Changing a nanobody's side chains against a saccharopine dehydrogenase domain protein

The target, a saccharopine dehydrogenase NADP-binding domain-containing protein from Hyphomicrobiales: MNTLVIYGAAGYTGGMAAEHATSAGLNLILAGREQSRASLEAMADRLGASIRLFSIDNPDAVAAGLDCISVLLNAAGPFANTAEPLMSAAIRAGVHYLDFSAELDTYREALALDVRARAAGVMLLPGSGGSVAMLGSLAGHAVARVRKPPEDQHRASCGRCDVEGVSHQREPEYRDGDASSR

The starting nanobody (VHH): QVQLVESGGGLVQAGGSLRLSCAASRRYFDKVSVAWFRQAPGKEREFVAKIQSVSGRTTYGDSVKGRFTISRDKGKNTVYLQMDSLKPEDTAVYYCAATLVETGDTGEEYYKYWGQGTQVTVSS

The site includes a target helix carrying R37, E41, A44 and D45, a turn at G48 and A49, and a strand from S50 to L53, with I29 and D67 nearby. The binder's CDR3 pairs with the backbone of target I51 and reaches the helix, CDR1 lies at the turn, and CDR2 meets I29 and D67. Numbering is sequential along each chain, not an antibody scheme.

All structures and outcomes here are computed, and none is measured in an assay. Every mutation is in the binder, and each variant is compared with the parent, the best design so far.

What does Y28K+T58S do? Predicted affinity is about unchanged, and the parent stays. In CDR1, lysine does what tyrosine did, hydrogen bonding to the backbone of target D45 and resting against G48, so the ring appears dispensable. Position 58 in CDR2 has no steady contact either way.

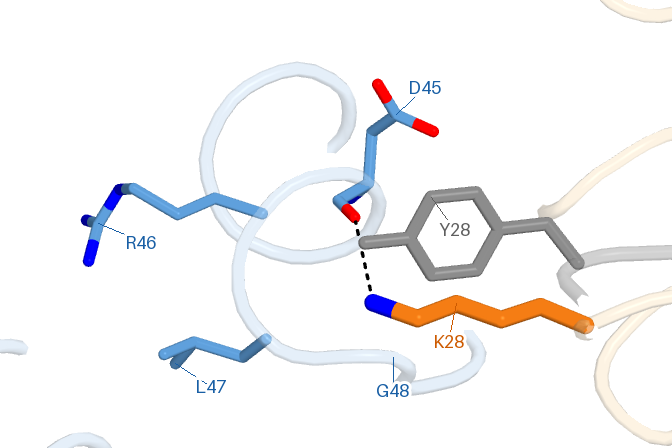
Y28K beside target D45 and G48, with the old side chain gray, the new one orange and target residues blue. The close-ups each come from a single predicted structure, whose polar contacts are dashed; the description keeps to bonds found in a majority of the models.

How does V54D fare? It is predicted to weaken binding severely and is dropped. The CDR2 valine packs against target I29, whereas the aspartate variant has no reliable pose. A plausible reason is the cost of stripping water from a charge beside a hydrophobic side chain.

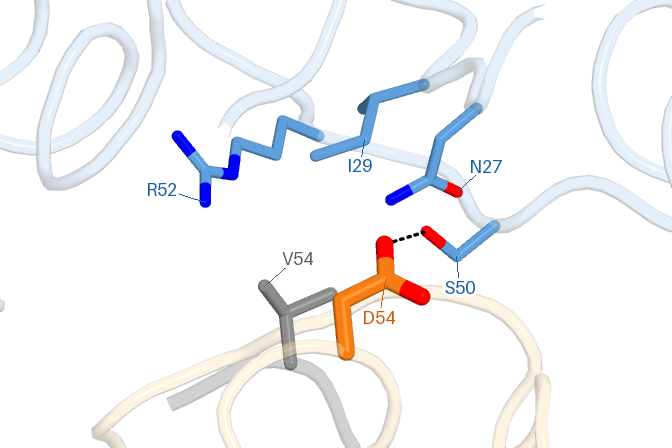
V54D with target N27, I29, S50 and R52.

What follows from Y110E? Predicted affinity rises, and this variant becomes the parent. The CDR3 tyrosine merely lay against target R37, while glutamate forms a salt bridge with it, which probably explains the gain. As the pose shifts, binder S53 picks up a hydrogen bond to target S50, and binder Y28 loses its bond to the D45 backbone.

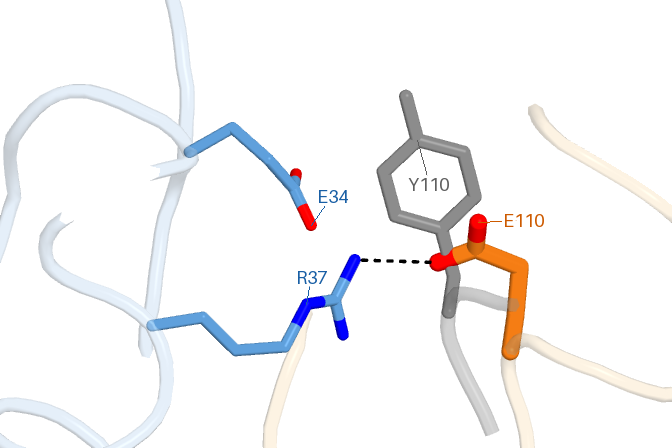
Y110E with target E34 and R37.

What about R27H+L100N? The pair is predicted to be tolerated, without benefit, and is not kept. Position 27 in CDR1 has no steady contact before or after. In CDR3, L100 packs against target E41, A44, D45 and I51. Asparagine gives up E41 and D45 but hydrogen bonds to the backbone of A49, perhaps an even trade. The backbone pairing with I51 survives.

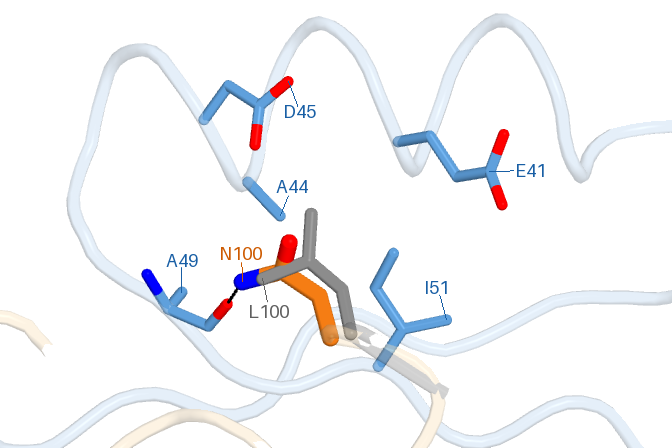
L100N among target E41, A44, D45, A49 and I51.

Where does V54L+L100D lead? It is predicted to be highly damaging and is discarded. No dependable pose remains to compare with binder V54 on target I29 or binder L100 on the helix. Aspartate may be repelled by target E41 and D45, and leucine may fit poorly against I29, but their effects cannot be separated.

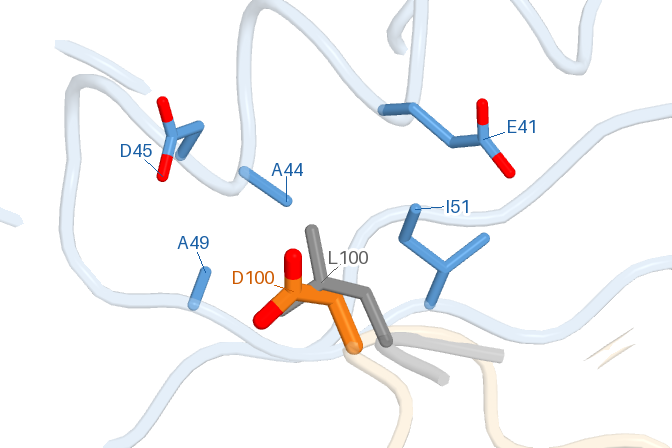
L100D with target E41, A44, D45, A49 and I51.

Does G56A+V101M change anything? Predicted binding stays about level, so the parent stands. In CDR3, methionine keeps valine's packing against target I51 and L53 and also reaches R37. In CDR2, alanine only grazes target G159, where glycine had no steady contact. The extra reach brings no evident net return.

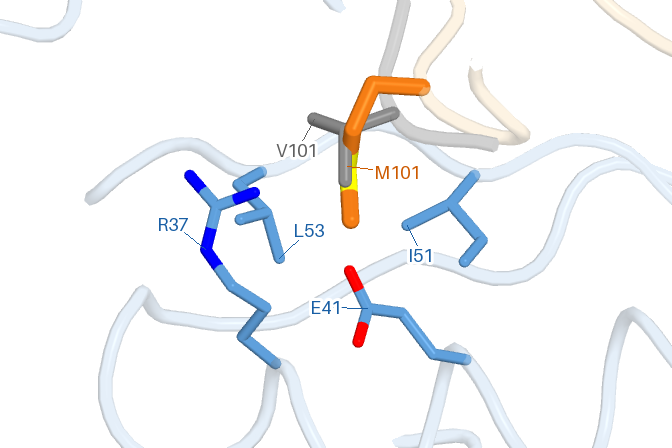
V101M with target R37, E41, I51 and L53.

What happens with L100Y? It is predicted to strengthen binding and is carried forward. Like leucine, tyrosine packs against target A44, D45 and I51 and pairs with the I51 backbone. It loses E41 but adds a hydrogen bond to D45. A broad ring with a hydroxyl seems to suit this partly nonpolar, partly acidic surface.

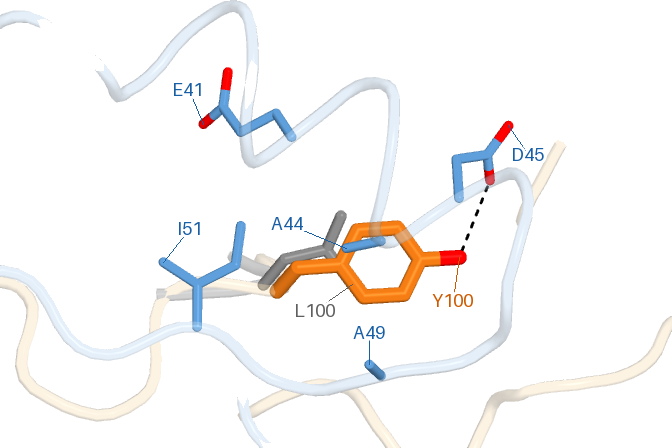
L100Y among target E41, A44, D45, A49 and I51.

What is the effect of K31I? Predicted affinity hardly moves, and lysine stays. Both residues, in CDR1, pack against target G48 and A49 and use their backbone to hydrogen bond to S50, so the charge looks unnecessary. Elsewhere contacts are exchanged: binder R26 loses a salt bridge to target D45 and binder Y28 loses packing, while binder R27 bonds to the D45 backbone and binder E102 packs against target R52.

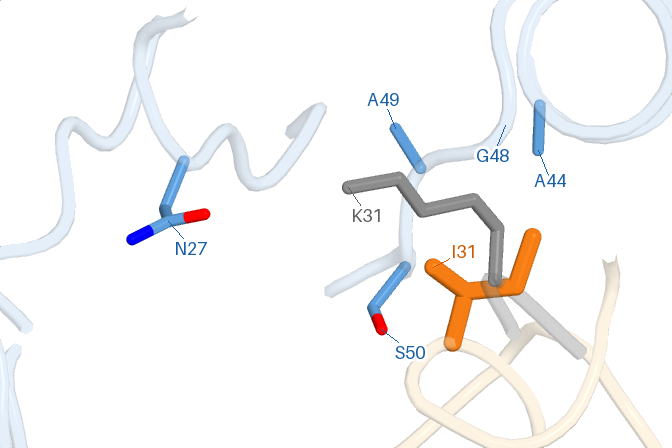
K31I with target G48, A49 and S50.

How does S53Q+V54T compare? It is predicted to impair binding and is set aside. In CDR2, glutamine loses serine's hydrogen bond to target S50. Threonine still touches I29 and bonds to S50 itself, but binder K31 loses its backbone bond to S50 and bonds to target N27 instead. The rearrangement around S50 may be costly, though neither mutation can be blamed alone.

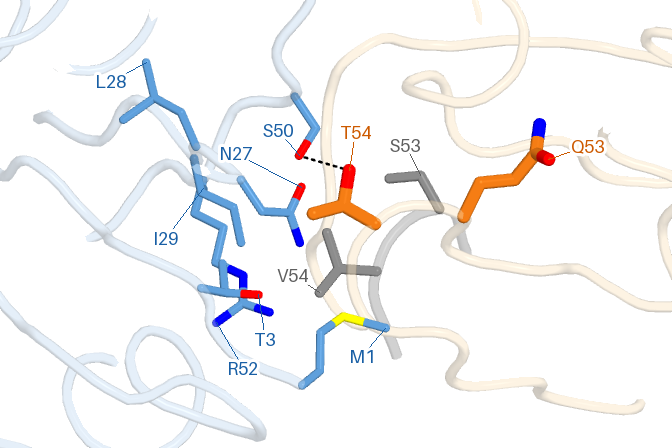
S53Q+V54T with target N27, I29, S50 and R52.

What comes of Y28N+S55T? The pair is predicted to be advantageous and makes the new parent. Tyrosine was packing against target D45, L47 and G48, whereas asparagine restores a hydrogen bond to the D45 backbone. Position 55 in CDR2 goes from brushing target C68, C161 and D162 to brushing R52, D67 and C68. Binder K112 also regains a salt bridge with target E41. The added polar contacts could account for the gain, but the credit belongs to the pair.

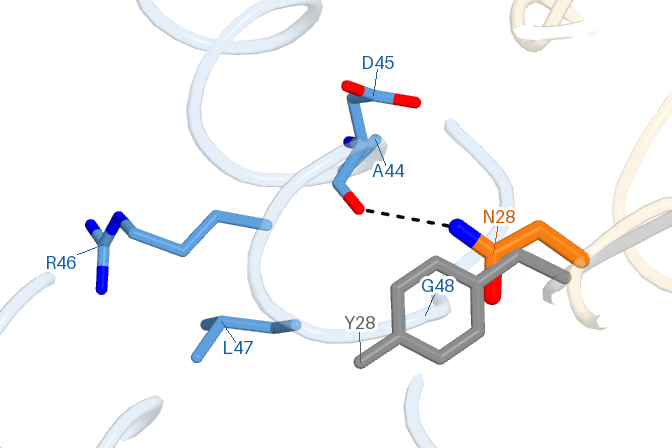
Y28N beside target D45, L47 and G48.

What does R57N do? No real change in binding is predicted, and arginine remains. Although this CDR2 residue forms a salt bridge with target D67 in the starting design, it has no steady contact in the parent, and neither does asparagine. That bridge appears to be intermittent.

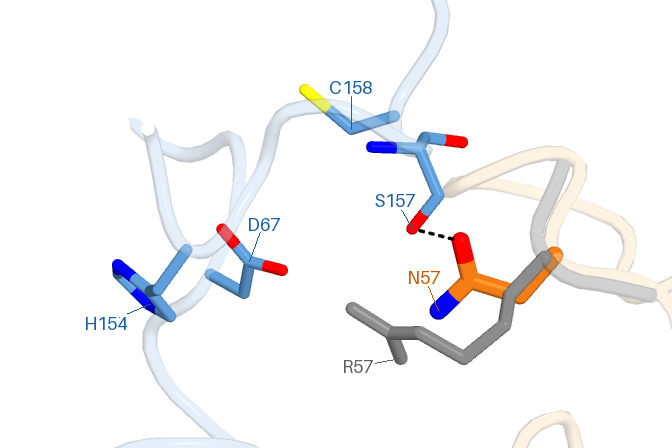
R57N with target D67, H154, S157 and C158.

And S53N? It is predicted to be neutral and is not adopted. Asparagine preserves serine's hydrogen bond to target S50, suggesting that either small polar residue can serve. Binder R27 gains a bond to the target D45 backbone, with no evident benefit.

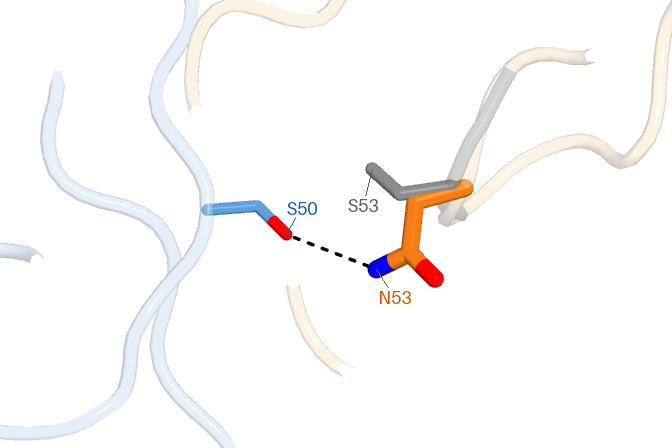
S53N with target S50, the old binder laid onto the new pose.

How does K31Q turn out? Predicted affinity falls, so lysine is retained. Glutamine keeps the packing against target G48 and A49 and the backbone bond to S50, and even adds a side-chain bond to S50, while binder T55 settles against target C68. However, binder N28 loses its bond to the D45 backbone, which may outweigh these gains. Since isoleucine was tolerated, lost charge is an unlikely explanation.

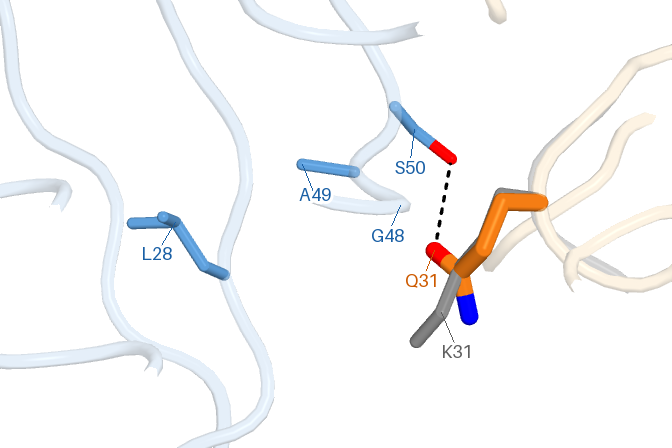
K31Q with target L28, G48, A49 and S50.

What results from V32T+S33D? This variant is predicted to improve binding and takes over as parent. Neither CDR1 position has a steady target contact, before or after. The pose shifts and binder N28 now packs against target G48. An indirect effect on loop shape is possible, but the contacts do not really explain the result.

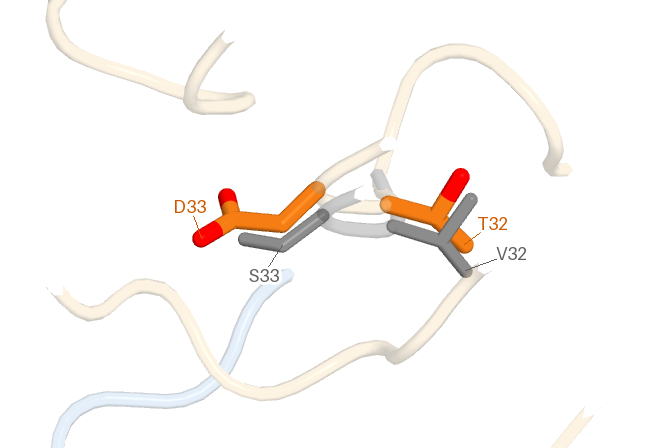
V32T+S33D, with no target residue close enough to be drawn.

What about R27L+E110D? Predicted affinity falls sharply, and the variant is rejected. Position 27 has no steady contact either way, but aspartate at 110 scarcely reaches target R37, where glutamate made a salt bridge. Binder R26 and N28 lose their hold on target D45, and N28 leaves G48, while binder K112 and Y113 engage D45 instead. The shorter acid is a likely cause, although R27L may contribute.

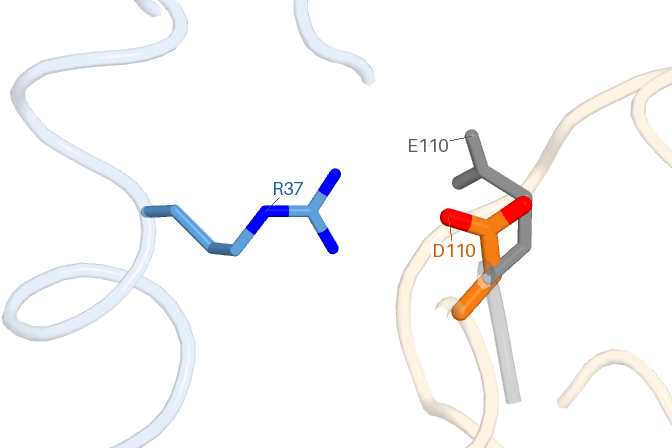
E110D with target R37.

What does V54N bring? It is predicted to weaken binding, and valine stays. Asparagine still touches target I29 and adds a hydrogen bond to S50, but binder K31 and S53 both lose theirs to S50. New packing of binder E102 against target R52 does not appear to compensate. As with threonine, a polar group here seems to compete with its neighbors for S50.

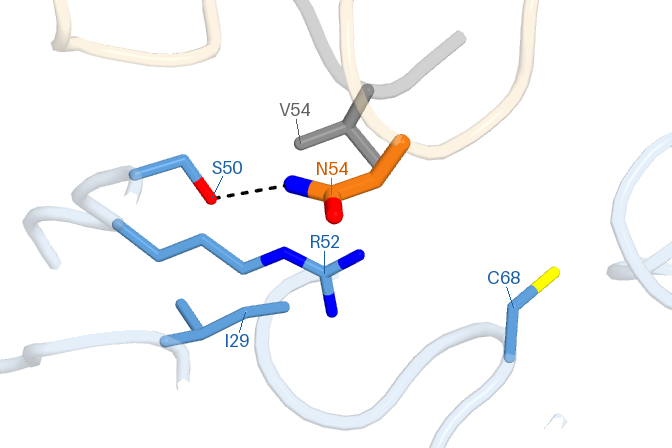
V54N with target I29, S50, R52 and C68.

How does G56K fare? Predicted binding is much the same, and the parent is kept. The pose shifts, but neither glycine nor lysine makes a steady target contact, so this CDR2 position seems to have room to spare.

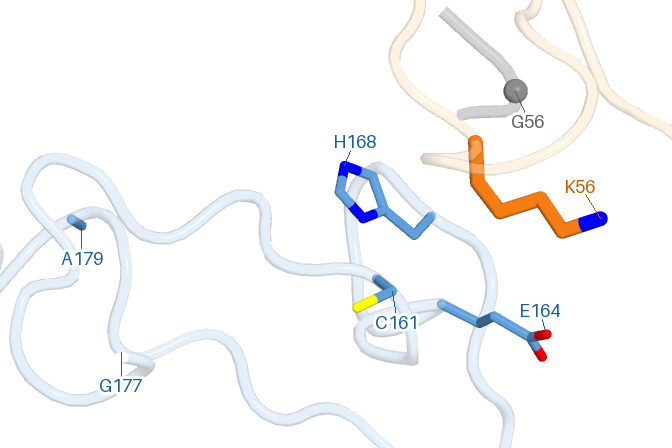
G56K with target C161, E164 and H168.

The best design overall carries Y28N+V32T+S33D+S55T+L100Y+Y110E. It is predicted to bind far better than the start, with a confidently modelled interface.

Its sequence: QVQLVESGGGLVQAGGSLRLSCAASRRNFDKTDVAWFRQAPGKEREFVAKIQSVTGRTTYGDSVKGRFTISRDKGKNTVYLQMDSLKPEDTAVYYCAATYVETGDTGEEEYKYWGQGTQVTVSS

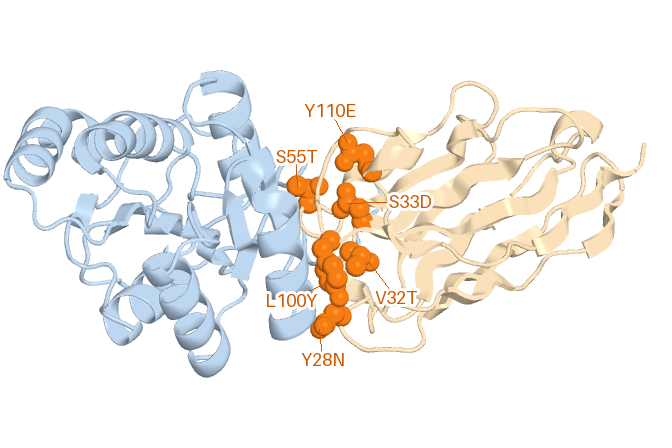
The final complex, with the target pale blue, the binder pale orange and the side chains that differ from the start as orange spheres.

The predictions favor a binder whose CDR3 pairs with the backbone of target I51 through positions 100 and 102, with a nonpolar residue at 101 against I51 and L53. Tyrosine is preferred at 100, covering target A44 and bonding to D45. Complementary charges surround this core: binder E110 with target R37, E102 with R52, K112 with E41 and R26 with D45. The clearest support is for glutamate at 110, long enough to reach its partner.

In CDR1, the predictions favor a hydrogen bond from position 28 to the target D45 backbone, and lysine or isoleucine at 31 over target G48 and A49. N28 with T55, and T32 with D33, are supported only as pairs. In CDR2, they favor serine or asparagine at 53 for target S50 and valine at 54 for I29, while 56 to 58 appear permissive. They argue against charged or polar residues at 54, glutamine at 31 and, less certainly, aspartate at 100 or 110. Above all, they disfavor a new hydrogen bond that comes at the expense of those already holding target S50 and D45.